Antibody Fv designs against a bacterial flavin reductase family protein

The starting design is an antibody Fv whose heavy chain (HC) and light chain (LC) close around a protruding loop of the target, a bacterial flavin reductase family protein. None of these binders has been made or assayed, so all structures and binding effects are predictions. Residues are numbered sequentially along each chain, without an antibody numbering scheme.

Target: YRDVLGNYPTGVVVITAIDTGGNPAGMAVGSFTSVSLDPPLVAFLPDKSSTSFPKIRTANGFCVNVLAADQEDVCRGFAMRGGDKFAGVEWKPTLSGAPRLEGVSAWIDCEFESITEAGDHYIVLGRVLELDAPGPDVP

Starting design: VH: EVQLQQPGPVLVKPGPSVKISCKASGFTFTSYAFHWVKQSHGKSLEWIGLVYSSGSLTYYNQQFKGKATLTVDTSSSTAYMDLNSLTSEDSAVYYCTRPPGVDTGEGVWGTGTTVTVSS VL: QIVLTQSPALMAASPGEKVTITCSVSSSKSFNYVHWYQQKSETSPKPWIYGTSNLASGVPVRFSGSGSGTSYSLTISSMEAEDAATYYCQQFSNFQATFGGGTKLEIK

Modelled complex:
């Protein structure tokens, strides 16, 4: 848990999920943070005006994708309103079924712990199911 | 207008294969999963499988593994289903669908393709 | 493997009667969304209710959908002759979709 979060760039990740019909959904968020080590919890704060979060909240779970330095175009694609977010994007499902994007520097697979309203945003808590980061190069 | 266009009826002999197209229009093709459904005359709907527009991810009903192969061509916005080793049991109407969801709303059904396997 | 069991398989209703068709999900998990389709003889299925409770375009308001967990229903508040059809439920989970066996609804 701590090792994976230590590898995340502060504030910007891509949240991915599979909706009720099996369609992939994703959004870039700048509001990602760790919340708890025990139980392992993370959070992000989607805007209520998001067109992507209504799809993501119907899912069984979500994946937090920490993009690699050479994936800026992928991040920009998920940050743009509309368009084809998954064009040219390869992925594999996680334990929750969420898209883990290929080539990411780290990922966190979550189930939803809670979704709470907070003014013009939601507070989404995720309970960590599985995660991976670049392996430590230490004995 | 959001559409999934399929070919009209086909008559084929037992043994060879048939490939059915599903041409999408009126929406962004690469953001969706595409499902295939079989309905034999007078019978229920059977889910065959799904393909993601990347073409790298496919999932099948176990009963159709080895029978159906699902692919996509993103440049033409077309999903395909190939049915091999045709028998009379494969005679049915085949639909492609874009499933319902928040962004897709009620979903979309293709026009359907009737396959008749006859000697 | 998730199984959807529709009940009843066949029923008839008089005009004005309330109709309830059920769809039971075999999974112990409670967070399924169920979709409903109407199919008349010799036609393709039409989206009818999606995401458990949302009416598809053009569906009369006498139709409603409800349910949670493993039990879902389609209700017609007052049967009309045009509602005679076969109704199918569908779910999607874990990259598998499943249809119910159908409920054939006839007008008396």
């Amino acid at each position: 848990y701590r090792d994976v979060l230590g590898n995340y760039p502060t504030g910007v990740v891509v949240i991915t999920a599979i909706d009720t019909g099996g369609n992939p959904a994703g959004m870039a968020v700048g509001s990602f943070t760790s919340v708890s080590l025990d139980p392992p919890l993370v959070a992000f704060l989607p805007d209520k005006s998001s067109t992507s979060f209504p799809k993501i909240r119907t899912a069984n779970g979500f994946c937090v994708n920490v993009l690699a330095a050479d994936q800026e175009d992928v991040c920009r694609g998920f940050a743009m309103r509309g368009g084809d977010k998954f064009a040219g994007v390869e992925w594999k499902p996680t334990l929750s079924g969420a898209p883990r994007l290929e080539g990411v520097s780290a990922w966190i697979d979550c189930e939803f712990e809670s979704i709470t309203e907070a003014g013009d945003h939601y507070i989404v808590l995720g309970r960590v199911l599985e995660l991976d980061a670049p392996g430590p190069d230490v004995p | 207008e959001v559409q999934l266009q399929q070919p009209g009826p086909v008559l084929v002999k037992p043994g060879p294969s048939v490939k059915i197209s599903c041409k999408a229009s009126g929406f962004t093709f690469t953001s969706y999963a595409f499902h295939w459904v079989k309905q034999s005359h007078g019978k229920s709907l059977e889910w065959i499988g799904l393909v993601y527009s990347s073409g790298s991810l496919t999932y099948y009903n176990q009963q159709f593994k080895g029978k159906a192969t699902l692919t996509v061509d993103t440049s033409s916005s077309t999903a395909y289903m190939d049915l091999n080793s045709l028998t009379s049991e494969d005679s049915a109407v085949y639909y492609c669908t874009r499933p319902p969801g928040v962004d897709t709303g009620e979903g979309v059904w293709g026009t359907g393709t009737t396959v008749t396997v006859s000697s | 493997q998730i199984v959807l069991t529709q009940s009843p398989a066949l029923m008839a209703a008089s005009p004005g009667e309330k109709v309830t068709i059920t769809c039971s999900v075999s999974s112990s998990k409670s967070f399924n969304y169920v979709h409903w389709y109407q199919q008349k003889s010799e036609t393709s299925p039409k989206p009818w209710i999606y995401g458990t409770s949302n009416l598809a375009s053009g569906v009369p308001v006498r139709f409603s959908g409800s349910g949670s967990g493993t039990s879902y229903s389609l209700t017609i508040s007052s049967m009309e002759a045009e509602d005679a059809a076969t109704y199918y439920c569908q779910q999607f989970s874990n990259f598998q979709a499943t249809f119910g066996g159908g409920t054939k609804l006839e007008i008396k």

The loop is the turn between target strand residues D19 and G22. HC H35, Y52 and P100 hydrogen-bond to the backbone of target G21 and G22, while LC Y33 and F92 pack against target T20. HC Y52, HC L57 and LC F95 meet target W91 on a nearby strand. Toward the edges, HC T28, T30 and S31 gather around target D84, and HC V102 rests on the helix carrying target K55 and T58. This design is the current lead to begin with.

1. In the HC Y52F/L57F plus LC Y33H/H35Q design, predicted recognition of the target is far poorer than in the current lead. HC F52 still packs on target P24 and W91, but without a hydroxyl it loses the hydrogen bond to the G22 backbone. HC F57 extends from target W91 to K92 and P93. LC H33 keeps its packing and adds a hydrogen bond to the target T58 backbone, while LC Q35 gives up a faint contact with T20. The missing hydroxyl is a plausible cause, though it is not isolated. The edits are dropped.

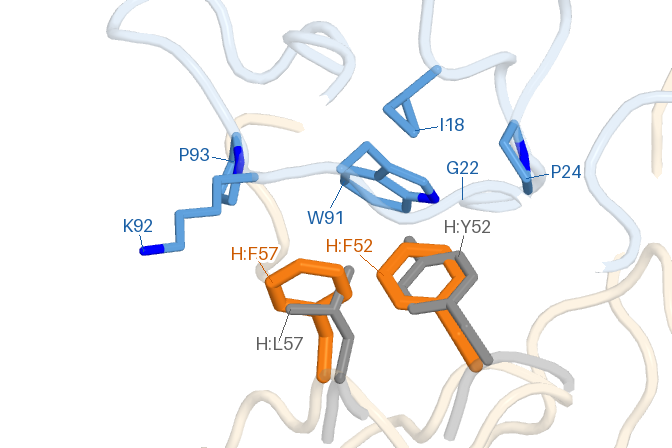
HC Y52F/L57F beside target I18, G22, P24, W91, K92 and P93, with old side chains gray, new ones orange and target residues blue. Dashes in these pictures mark polar contacts in a single prediction; some don't hold up in repeat predictions, and the text doesn't count them.

2. LC F95M probably makes little difference to predicted binding. The phenyl ring lies against target I18, W91, P93 and G97, whereas methionine only grazes G97. Elsewhere, HC Y59 settles onto target P93 and HC Y32 leaves N23. Either the new packing compensates or the ring contributes less than its contacts suggest. The current lead stands.

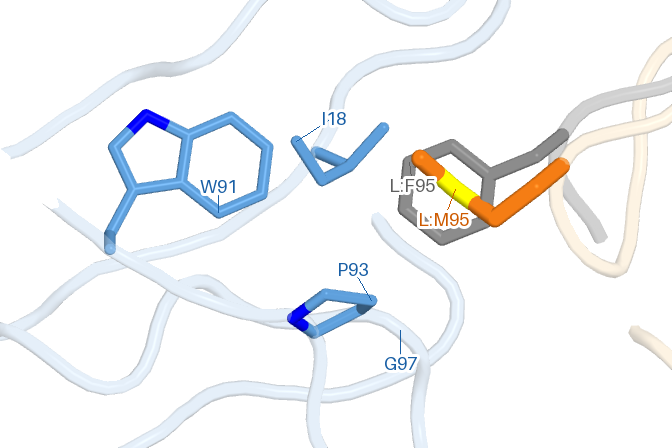
LC F95M with target I18, W91, P93 and G97.

3. Versus the current lead, HC S31T/Y32H/Y52R/D103E is predicted to bind far worse. The design has no reliable placement on the target, so its new contacts cannot be read. In the lead, HC S31 hydrogen-bonds to target D84, HC Y32 packs on N23, HC Y52 sits on G22, P24 and W91, and HC D103 makes no lasting contact. A flexible, charged arginine may suit the largely nonpolar Y52 site badly, but the other edits could contribute. None is kept.

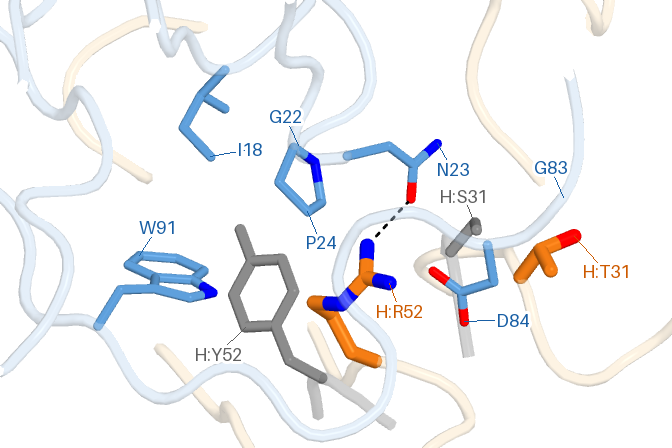
HC Y52R/S31T with target I18, G22, N23, P24, G83, D84 and W91.

4. The design with HC A33V/Y52S/L57I and LC F92M gives a large predicted loss of affinity. Again, the model finds no convincing pose. The edits remove the rings of HC Y52 and LC F92 from the target turn, enlarge HC A33, whose backbone bonds to target N23, and reshape HC L57 against W91. Together they may spoil the fit around the turn, and all are discarded.

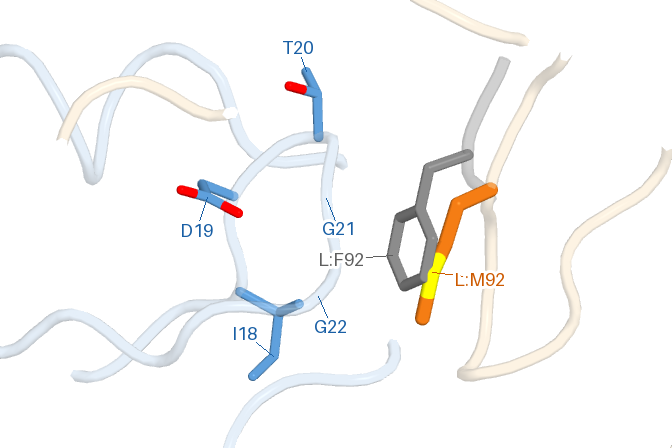
LC F92M with target I18, D19, T20, G21 and G22.

5. If HC T28R/Y52H/Y59I with LC Y33H is tested, it is expected to come out far behind the current lead. Its position on the target is also unresolved. In the lead, HC T28 packs on target D84, HC Y59 brushes P93, and LC Y33 covers T20 and T58. Histidine at HC 52 is aromatic and can donate a hydrogen bond, but it may be too short to reach the target G22 backbone as tyrosine does. The lead is unchanged.

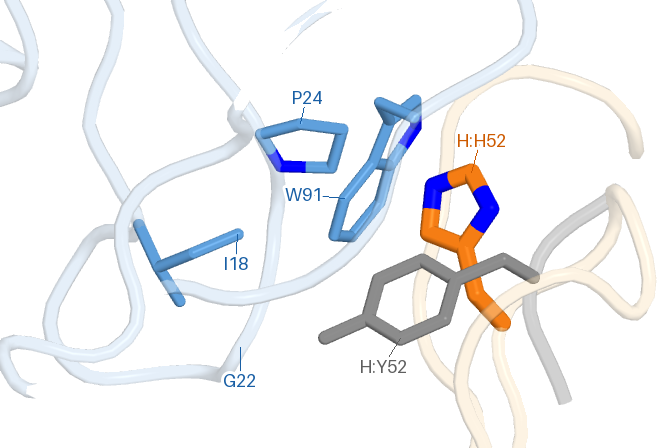
HC Y52H with target I18, G22, P24 and W91.

6. Introducing HC T30D/A33G leaves predicted affinity about the same. HC D30 loses the threonine's hydrogen bond to target D84 and packs on A87 instead, as might be expected of a carboxylate avoiding another. HC G33 keeps the hydrogen bond to target N23, which uses the binder's backbone and needs no side chain. The pair is tolerated but not adopted.

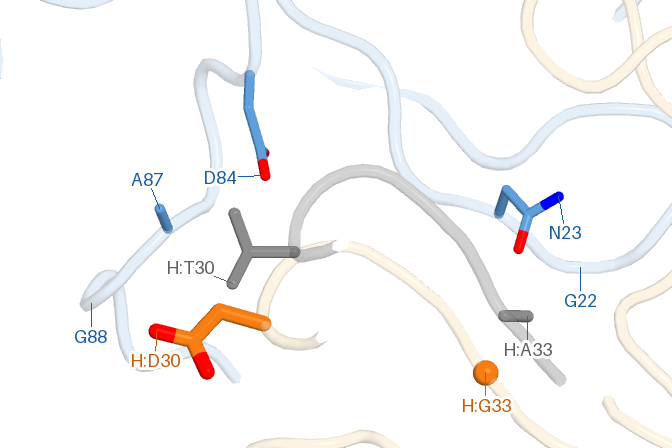
HC T30D/A33G with target G22, N23, D84, A87 and G88.

7. In the HC Y32F plus LC F92Y design, modelled recognition is poorer than in the current lead. HC F32 retains only a trace of the packing on target N23. LC Y92 keeps target T20, G21 and G22 and also reaches I18, but its hydroxyl gains no hydrogen bond to the target. Looser packing or an unsatisfied polar group could explain the loss. Neither edit is retained.

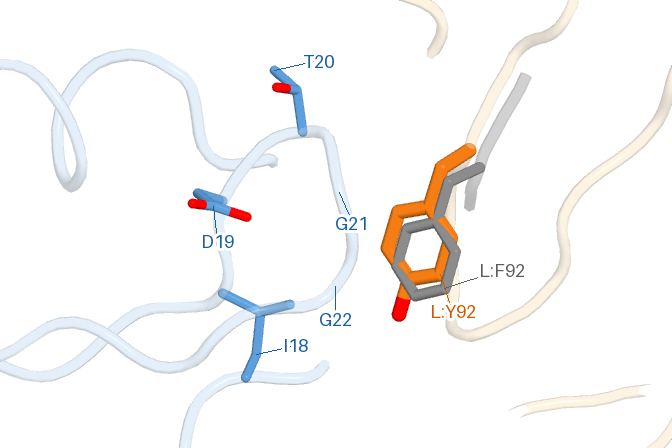
LC F92Y with target I18, D19, T20, G21 and G22.

8. HC G101D probably improves binding, according to the prediction. The glycine only skims target D19, and the aspartate puts a like charge close to it, so these contacts do not explain the gain. Target K55 is nearby and may offer a compensating positive charge, or replacing glycine may stiffen CDR-H3. This design becomes the current lead.

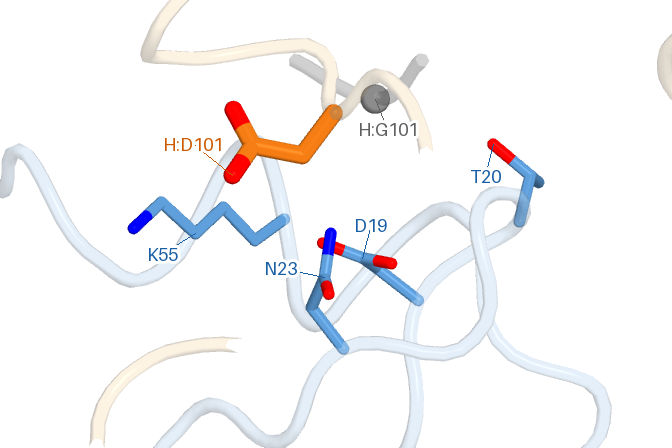
HC G101D with target D19, T20, N23 and K55.

9. Versus the current lead, HC F29Y with LC F31N is computed to bind better. Neither phenylalanine has a stable target contact. HC Y29 now packs on target G83 and D84, and the backbone of LC N31 hydrogen-bonds to N60. CDR-H1 also resettles: HC T28 leaves target D84, the HC T30 backbone bonds to D84, HC S31 packs on F86, and HC Y32 bonds to K55. The gain may come from this wider adjustment, and both edits enter the new current lead.

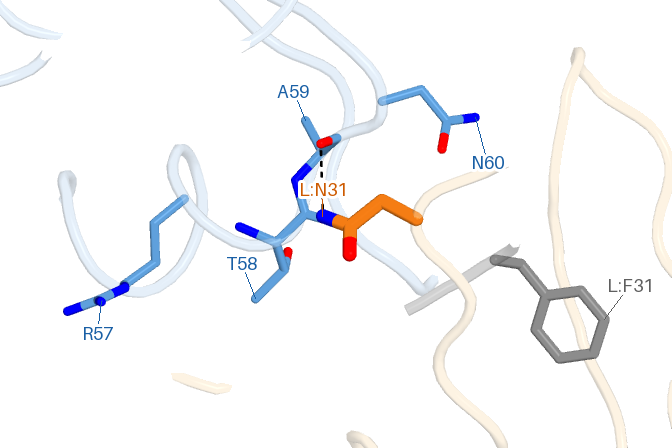
LC F31N with target R57, T58, A59 and N60, the old binder laid onto the new pose.

10. The design with HC F34V/S56G and LC S30F/S93Y gives a predicted gain in affinity. LC Y93 packs on target N60, which the serine hardly reaches. LC F30 gives up a marginal contact with N60, and the HC positions have no steady target contact before or after. In CDR-H1, T28 gains a hydrogen bond to target D84, S31 bonds to the F86 backbone, and T30 packs on A87, while the recent Y29–G83, T30 backbone–D84 and Y32–K55 contacts fade. LC Y93 is the most direct explanation, but indirect effects could matter as much. All the edits carry forward as the current lead.

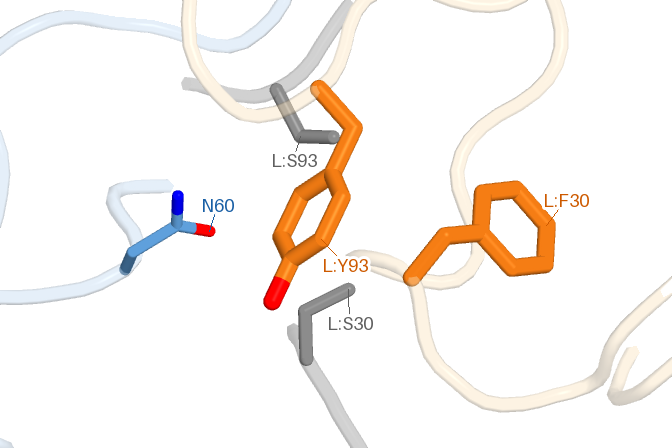
LC S93Y/S30F with target N60.

11. If HC T28S/T30L/Y59R with LC N31S is tested, it should, on the prediction, come out behind the current lead. HC S28 preserves the hydrogen bond to target D84, but HC L30 can only pack there. HC R59 remains at the fringe of target P93, and LC S31 loses light contacts with T20 and N60. HC S54 also exchanges its bonds to target E90 and the W91 backbone for one to W91 itself, and HC S31 leaves its packing on F86. Since design 6 tolerates losing the HC T30 hydrogen bond, the cost may lie in these other changes. The edits are dropped.

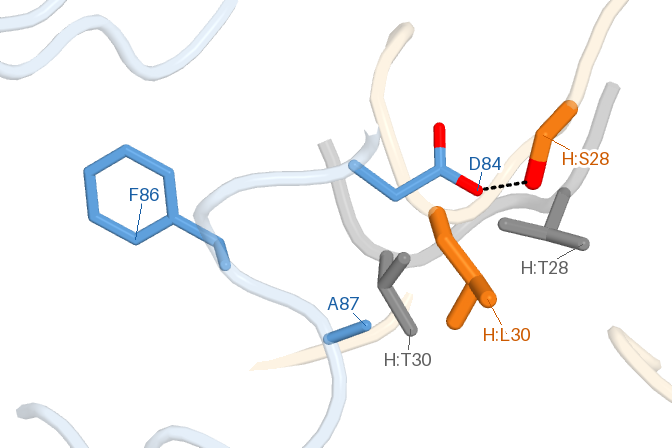
HC T30L/T28S with target D84, F86 and A87.

12. Introducing HC T30Y leaves computed affinity essentially unchanged. The tyrosine gives up the hydrogen bond to target D84 and spreads across D84, F86 and A87. Broader packing appears to offset the polar contact, and the current lead keeps threonine.

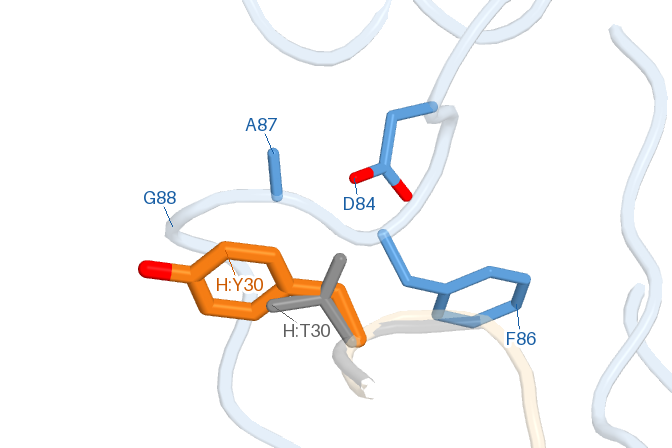
HC T30Y with target D84, F86, A87 and G88.

13. In the LC N94Y design, predicted recognition is about equal to that of the current lead. The asparagine just brushes target N60, while the tyrosine hydrogen-bonds to the backbone of target L95 and packs on S96 and G97. The contacts do not explain why this brings no gain, although shedding water from a polar edge may cancel the benefit. The edit is not kept.

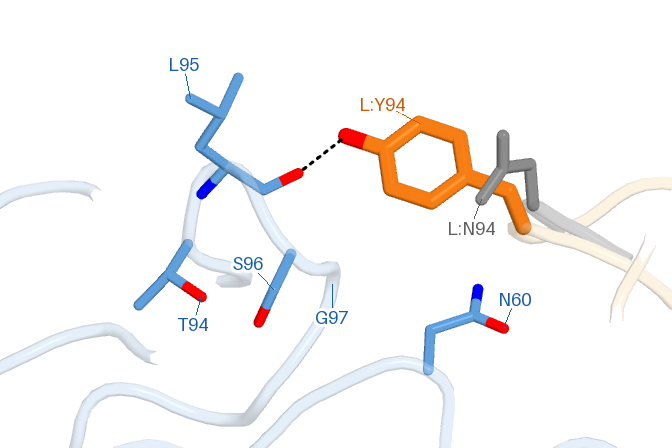
LC N94Y with target N60, T94, L95, S96 and G97.

14. HC S31A/Y59S/P99K/V102S probably impairs binding in the model. HC A31 still packs on target F86 but loses the serine's hydrogen bonds to D84 and the F86 backbone. HC K99 leaves target G21 and brings a positive charge near K55. HC S102 loses the valine's packing on target D19 and K55, and HC S59 no longer reaches P93. CDR-H1 shifts too, with Y29 returning to target G83 and D84 as T28 releases D84. Lost hydrogen bonds, repulsion and thinner packing could each contribute, and the current lead stands.

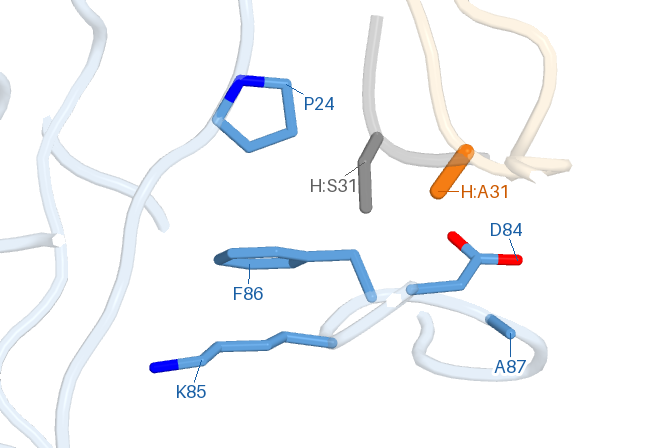
HC S31A with target P24, D84, K85, F86 and A87.

The best design overall is design 10, which carries HC F29Y/F34V/S56G/G101D and LC S30F/F31N/S93Y. It is predicted to bind far better than the start, with a confidently modelled interface. In that structure HC D101 forms a salt bridge with target K55, which may account for the gain in design 8.

Final design: VH: EVQLQQPGPVLVKPGPSVKISCKASGFTYTSYAVHWVKQSHGKSLEWIGLVYSSGGLTYYNQQFKGKATLTVDTSSSTAYMDLNSLTSEDSAVYYCTRPPDVDTGEGVWGTGTTVTVSS VL: QIVLTQSPALMAASPGEKVTITCSVSSSKFNNYVHWYQQKSETSPKPWIYGTSNLASGVPVRFSGSGSGTSYSLTISSMEAEDAATYYCQQFYNFQATFGGGTKLEIK

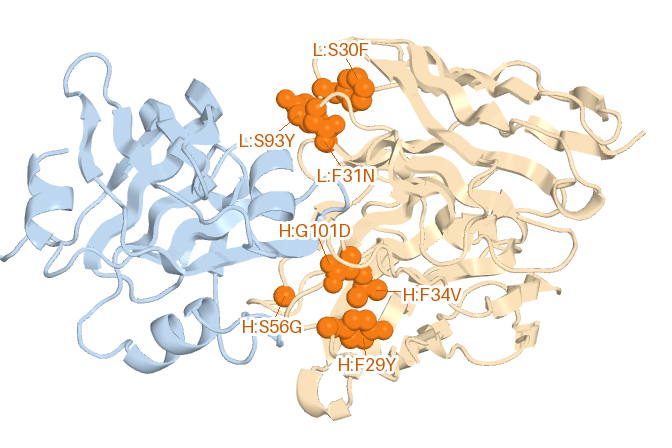
The whole final complex, with the target pale blue, the binder pale orange and side chains that differ from the start as orange spheres.

The predictions favor a binder that cradles the target turn from T20 to N23, with backbone hydrogen bonds and aromatic packing from HC H35, HC Y52, LC Y33 and LC F92. Tyrosine looks best suited to HC 52, where it combines a ring against target P24 and W91 with a hydroxyl for G22. Every design replacing it fares far worse, although each carries other edits.

Around that core, the predictions favor aspartate at HC 101 near target K55, the only gain traced to a single edit. With less certainty, they favor small hydroxyl side chains at HC 28 and 31 for target D84, nonpolar ones at HC 99 and 102, and a ring at LC 93 against target N60. HC 30, LC 94 and LC 95 tolerate some change without benefit. They argue against pairing HC Y32F with LC F92Y, placing positive charge near target K55, and replacing several core residues at once.